Target, hemerythrin from Rhodospirillaceae: MALIEWKDRMSVGVEALDQDHRRLIDLLNQMHALVRGEACDSTPIDIVRDLIRYTEYHFECEERLMRLGRYPAYEEHVSIHRDIRRRMISFEQKFLEDPAEVHLLPLYDFLADWLMRHILREDQKYRPYLTRDGEAMPNDAA

Starting binder, a 64-residue minibinder: MSKSEKKKLREKYIEYLKGEAGKTYKEAKKAQKSGDKSKAARLYKRFFRSVEKRMNSIYILELQ

Predicted complex (target, then binder):
């Protein structure tokens, strides 16, 4: 049973970004299956490291598209990405230093919650600027 | 915007660890280290239920 099922309302209107989001969701579902005792070729730390690497790849693509689309809140969105990057880097450093002291499962739960809220809230805000359906942007005070 | 909405992600993670899910995980890990396998199993089940409840809450609040 998947922890997160893709719903059409999760779409941000950009196929490449939707594919990235689906991949991140798949990694979270793999972790969920693994910790429930289902067979998996990966360890929990392998999945977390894959999440870290793929999140960085995804952020680079997303930030590039936000810049090209002239998303007015670009800097705020990048700041949100920067916060999660710092957390992931700190986690990886602590794991390399002392793997026994890493709280892997709470980190996974926290990242899953963060990702879902980020896609459903923050990523929806850039949708009009990346899809541009033919009209000039309205005057936006935000 | 409240100051809690502007907190760094590190501070939010620390707060998560102090909450019920984080406490349940720490008790499970402690029971596991002390060799109490049945207590550890019960507490890990409780932790995973909290993960599923949190995700279901997101579906209710954000997708409805």
């Amino acid at each position: 049973m998947a922890l997160i099922e893709w719903k059409d309302r999760m779409s941000v209107g950009v196929e490449a970004l939707d594919q990235d989001h689906r991949r991140l969701i798949d990694l979270l579902n793999q972790m969920h299956a693994l910790v429930r005792g289902e067979a998996c070729d990966s360890t929990p730390i392998d999945i977390v490291r894959d999440l870290i690497r793929y999140t960085e790849y995804h952020f680079e693509c997303e930030e590039r598209l936000m810049r090209l689309g002239r998303y007015p809140a670009y800097e705020e969105h990048v700041s949100i990405h920067r916060d999660i990057r710092r957390r992931m880097i700190s986690f990886e450093q602590k794991f390399l230093e002392d793997p026994a002291e890493v709280h892997l499962l709470p980190l996974y739960d926290f990242l899953a919650d963060w990702l879902m809220r980020h896609i459903l809230r923050e990523d929806q805000k850039y949708r009009p600027y990346l899809t541009r359906d033919g009209e000039a942007m309205p005057n936006d005070a935000a | 915007m409240s100051k809690s909405e502007k907190k760094k992600l590190r501070e939010k993670y620390i707060e998560y660890l102090k909450g019920e899910a984080g406490k349940t995980y720490k008790e499970a890990k402690k029971a596991q280290k002390s060799g109490d396998k049945s207590k550890a199993a019960r507490l890990y089940k409780r932790f995973f239920r909290s993960v599923e409840k949190r995700m279901n809450s997101i579906y209710i609040l954000e997708l409805q």

The target site is mostly helical. It mixes nonpolar side chains, including Val35, Val102, Leu105, Tyr108, Met116 and Leu120, with charged ones such as Arg36, Asp109, Asp113 and Arg121. All structures and outcomes here are computed, not measured. The starting binder has no reliably predicted placement on the target. Each mutant is built on the best design so far, and its substitutions are kept only if it improves on that design.

## Mutant 1: F47Q

F47Q, in the binder's second helix, is predicted to be an affinity-reducing change. An aromatic side chain becomes polar, but neither version docks convincingly, so contacts cannot explain the result.

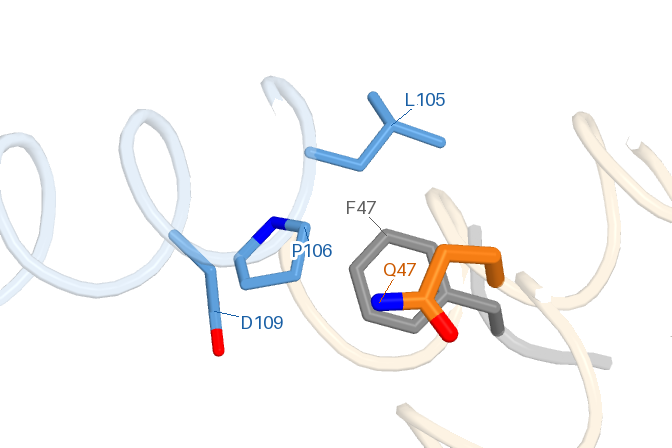
F47Q near target Leu105, Pro106 and Asp109, with the old side chain gray, the new one orange and target residues blue. Only one of the repeated predictions is pictured each time, with dashes for its possible hydrogen bonds; the description keeps to bonds found in a majority of the models.

## Mutant 2: M55L and I58W

Next to the best design so far, still the starting binder, the M55L/I58W mutant is predicted to bind worse. Both second-helix positions stay hydrophobic while changing shape. With the placement still uncertain, neither can be singled out.

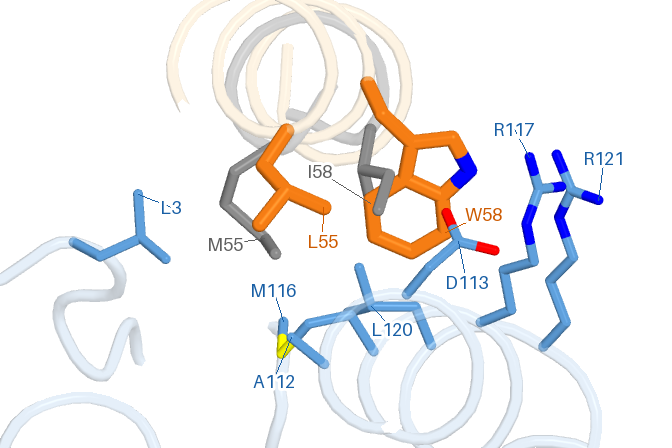
M55L and I58W near target Ala112, Asp113, Met116 and Arg117.

## Mutant 3: E52Y and E62K

Together, E52Y and E62K destabilize the modelled complex. They remove two negative charges from the second helix and add a positive one, but again there is no dependable structure to interpret.

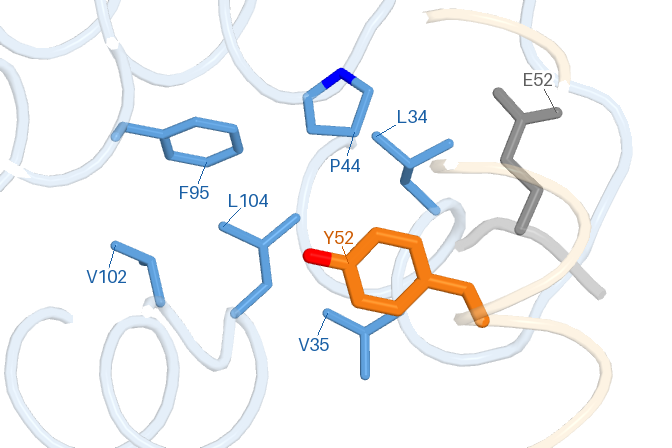
E52Y near target Leu34, Val35 and Val102, with the old binder laid onto the new pose.

## Mutant 4: L9S and T24V

L9S with T24V is predicted to enhance affinity, and both are kept. The binder now has a credible placement, yet neither first-helix residue makes lasting contact with the target. The benefit may be indirect, through how the binder's helices sit together.

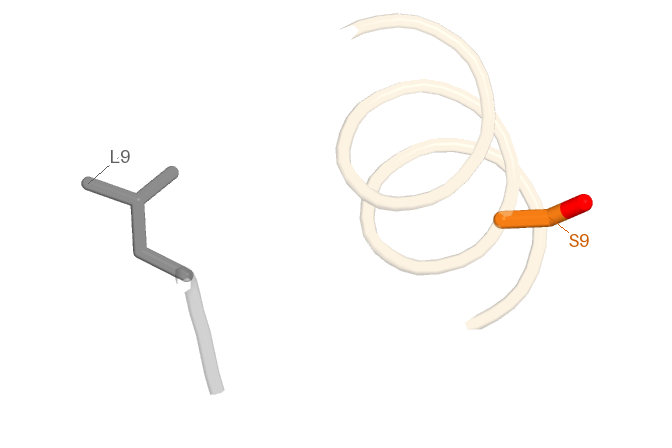
L9S, with the old binder laid onto the new pose and no target residue close enough to draw.

## Mutant 5: Y25A and L63F

With Y25A and L63F in place, the binder is expected to bind about as well as before, so neither is kept. Binder Tyr25 rests against target Leu105 and Pro106, whereas alanine only grazes Leu105. Binder Phe63 retains leucine's contacts with target Arg9 and Leu120, including a backbone hydrogen bond to Arg9, and adds Met10. A loss and a gain may cancel, or both may matter little.

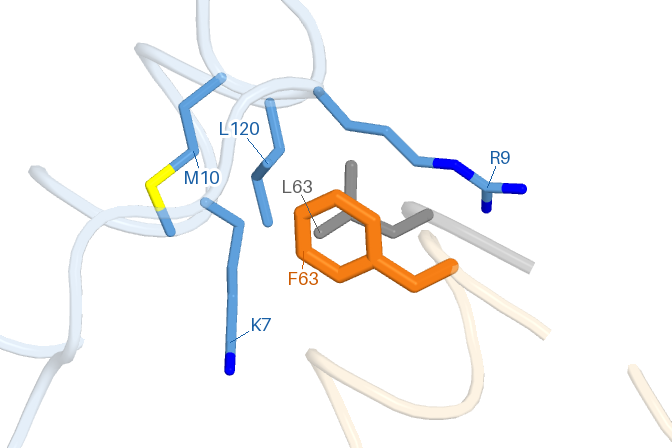
L63F near target Lys7, Arg9, Met10 and Leu120.

## Mutant 6: G19S and Q32V

Once G19S and Q32V are made, the binder is predicted to grip the target far more tightly, and both carry forward. In the first helix, Gln32 only brushes target Val102, while valine settles against it, a good nonpolar match. Ser19 makes no persistent target contact, though replacing glycine may steady the helix.

Binder Tyr25 also reaches target Val102, and binder Tyr16 hydrogen-bonds to target Asp109, while binder Glu11 loses its salt bridges to target Arg117 and Arg121. The credit belongs to the pair.

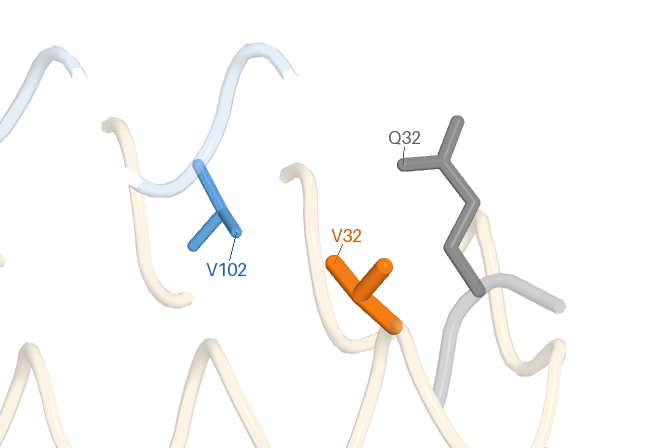
Q32V beside target Val102, with the old binder laid onto the new pose.

## Mutant 7: K45V

K45V is a strongly affinity-reducing change in the prediction. Lys45, in the binder's second helix, lies against target Arg36, and valine loses that contact. Binder Tyr16 also leaves target Asp109, and binder Tyr44 leaves target Val35. Valine branches close to the backbone and is a poor helix former, so it may disturb this stretch of the binder.

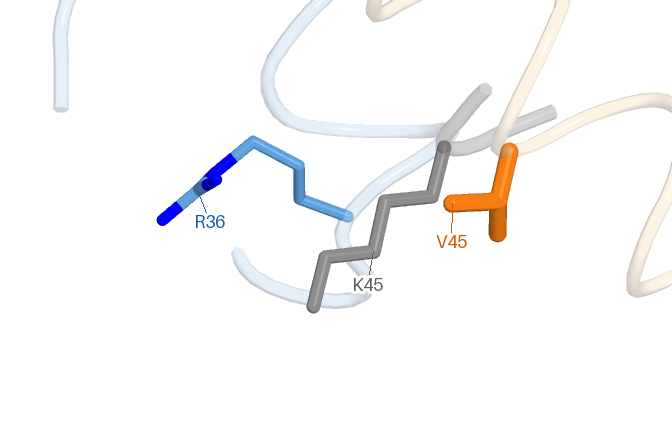
K45V beside target Arg36.

## Mutant 8: V51Y

Next to the best design so far, the V51Y mutant is predicted to bind far worse. Binder Val51 fits against target Tyr108 and Asp109; with tyrosine there, the binder no longer has a reliable placement. The ring is probably too large for this part of the interface.

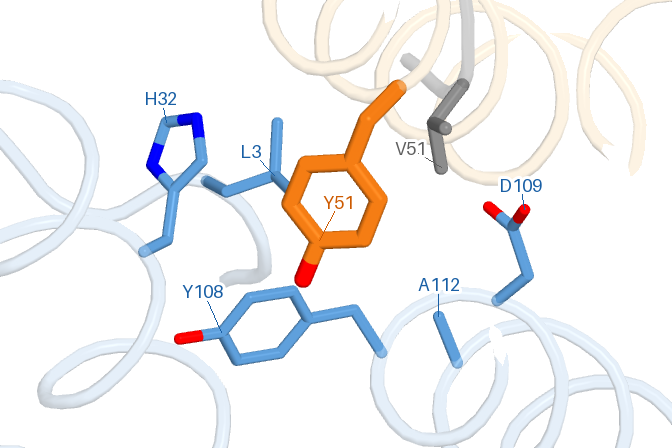
V51Y near target Leu3, His32, Tyr108, Asp109 and Ala112.

## Mutant 9: K29R and I58N

K29R with I58N greatly destabilizes the modelled complex. Binder Lys29 lies along target Val102 and His103, whereas arginine merely skims Ala100. Binder Ile58 covers target Met116 and Arg117, and the polar asparagine holds neither. The binder shifts, pulling its Tyr25 and Val32 off target Val102 and bringing its Ser9 to target Asp83. Losing hydrophobic cover on Met116 is a plausible cause, but either substitution could be responsible.

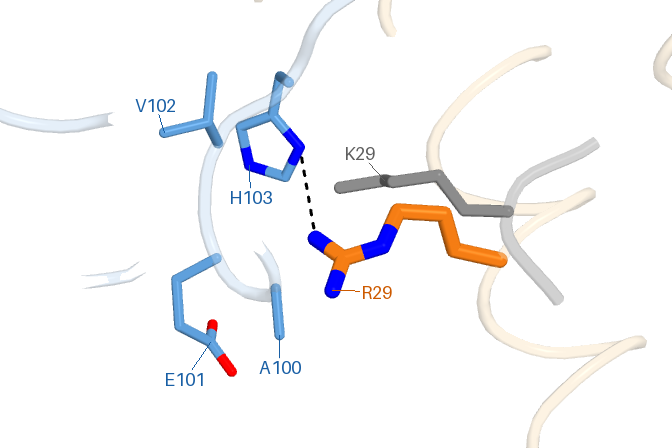
K29R near target Ala100, Glu101, Val102 and His103.

## Mutant 10: S57A

S57A is predicted to enhance affinity and joins the best design so far. Neither serine nor alanine makes sustained contact with the target, but alanine favors helices and may firm up the second one. Nearby, binder Arg54 gains a hydrogen bond to the backbone of target Asp109, and binder Tyr59 meets target Leu120. Binder Tyr16 and Val51 give up their contacts with Asp109.

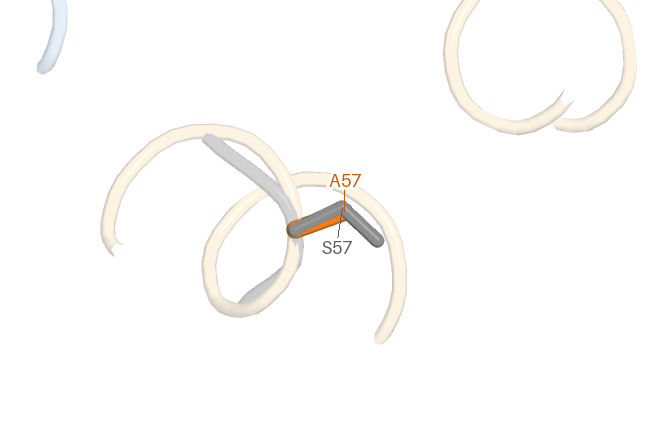
S57A, with no target residue close enough to draw.

## Mutant 11: Y25F and E52Q

With Y25F and E52Q in place, predicted binding is about the same, and the pair is set aside. Binder Phe25 keeps the ring contacts with target Val102, Leu105 and Pro106 but loses the hydrogen bond to His103. Binder Gln52 has less contact with target Leu3 than glutamate does. Neither the hydroxyl nor the charge seems essential.

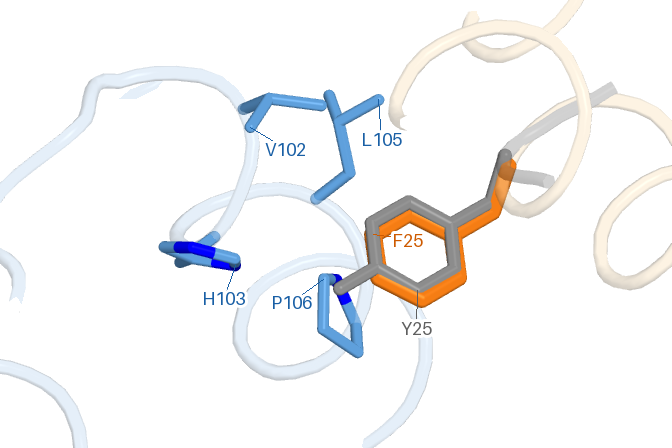
Y25F near target Val102, His103, Leu105 and Pro106.

## Mutant 12: F48Y and E62A

Once F48Y and E62A are made, the binder is expected to hold on about as tightly as before, so neither is kept. Binder Phe48 nestles among target Leu3, His32, Val35, Arg36, Leu105 and Tyr108; tyrosine keeps these contacts except for the leucines. Binder Ala62 loses glutamate's salt bridge to target Arg121 but stays on Leu120 and gains a backbone hydrogen bond to Arg9. New contacts elsewhere, such as binder Phe47 with target Tyr108, may compensate.

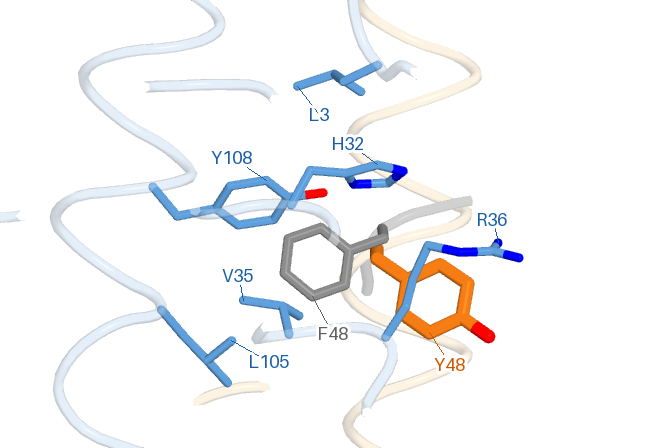
F48Y among target Leu3, His32, Val35, Arg36, Leu105 and Tyr108.

## Mutant 13: K45A

K45A is predicted to be an affinity-neutral change and is not kept. Alanine gives up most of the contact with target Arg36, but also removes a positive charge close to it. Since lysine is dispensable here, the earlier penalty for K45V more likely reflects valine's shape than the lost contact, although that mutant lacked S57A.

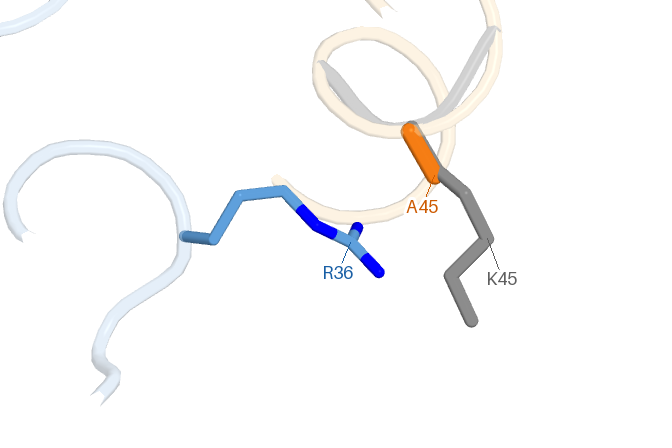
K45A beside target Arg36.

## Mutant 14: F48Q and L63Q

Next to the best design so far, the F48Q/L63Q mutant is predicted to bind worse. Binder Gln48 still reaches target His32, Val35 and Arg36, but loses Leu3, Leu105 and Tyr108. Binder Gln63 stays against target Arg9, as leucine does. Given that tyrosine is tolerated at 48, loss of the aromatic ring is the likelier cause, though it is not tested alone.

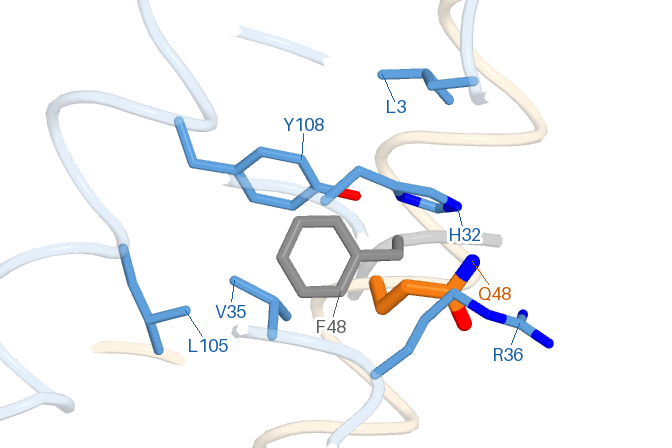
F48Q among target Leu3, His32, Val35, Arg36, Leu105 and Tyr108.

## Mutant 15: F47L

F47L sharply destabilizes the modelled complex. Binder Phe47 spans target Leu105 and Asp109, while leucine reaches only Leu105. Neighboring contacts loosen too: binder Tyr44 leaves target Val35, and binder Phe48 leaves target Leu3. Together with F47Q, this suggests that the position needs the ring's size and flat shape, and that hydrophobicity alone is insufficient.

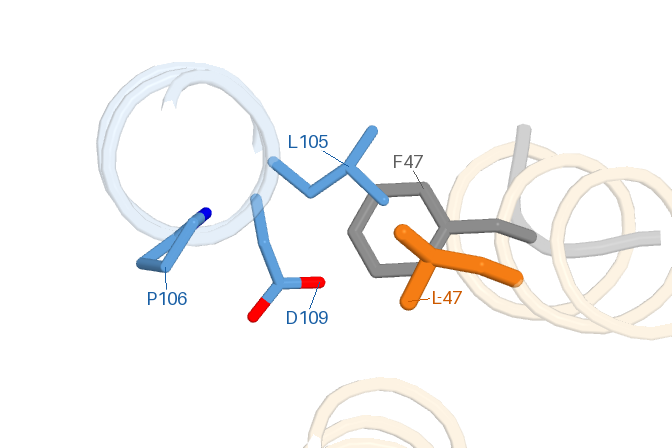
F47L near target Leu105, Pro106 and Asp109.

## Mutant 16: V32Q and M55A

V32Q with M55A is predicted to reduce affinity greatly. Restoring glutamine at binder position 32 weakens the contact with target Val102, and binder Tyr25 and Lys29 lose their hold on target His103. Binder Met55 stretches across target Ala112, Asp113 and Met116, whereas alanine loses these and touches Leu3 instead. Both substitutions remove nonpolar packing, and their shares cannot be separated.

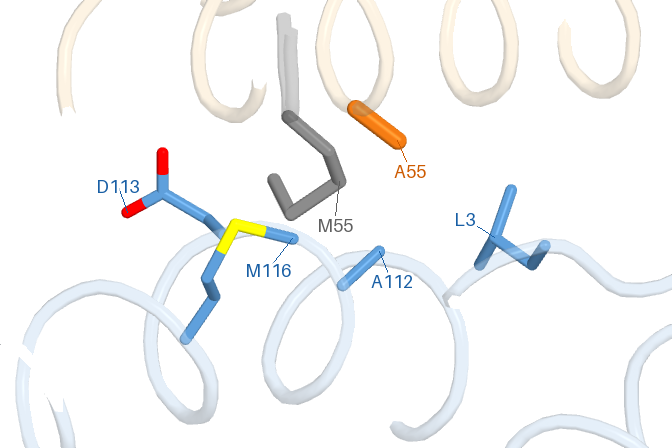
M55A near target Leu3, Ala112, Asp113 and Met116.

## What this target wants

The best design overall is mutant 10, which carries L9S, G19S, T24V, Q32V and S57A. It has a confidently modelled interface and is predicted to bind far better than the starting binder.

Final sequence: MSKSEKKKSREKYIEYLKSEAGKVYKEAKKAVKSGDKSKAARLYKRFFRSVEKRMNAIYILELQ

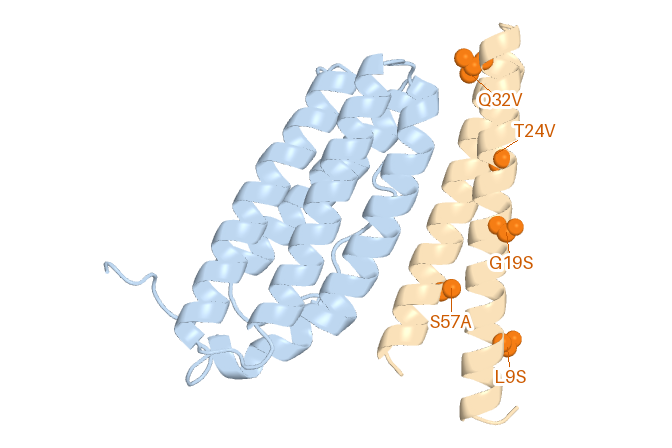
The final complex, with the target pale blue, the binder pale orange and side chains that differ from the start shown as orange spheres.

The predictions favor a largely nonpolar face on the binder's second helix. The clearest preferences are phenylalanine at 47, against target Leu105 and Asp109, and a compact residue such as valine at 51, against Tyr108. Paired substitutions also point to an aromatic ring at 48, near target Val35 and Tyr108, and to methionine at 55 and isoleucine at 58, over Met116. Binder Tyr44, Arg54 and Tyr59 add contacts, including Arg54's salt bridges to target Asp109 and Asp113, but are never varied.

On the first helix, the predictions favor Val32 and Lys29 around target Val102, again on paired evidence. Away from the target, alanine is preferred to serine at 57. Binder positions 25, 52, 62 and 63 each accept some change, and 45 accepts alanine.

The substitutions to avoid are valine at 45, tyrosine at 51, and leucine or glutamine at 47. Less certainly, the predictions also disfavor polar residues at 32, 48 and 58, and alanine at 55.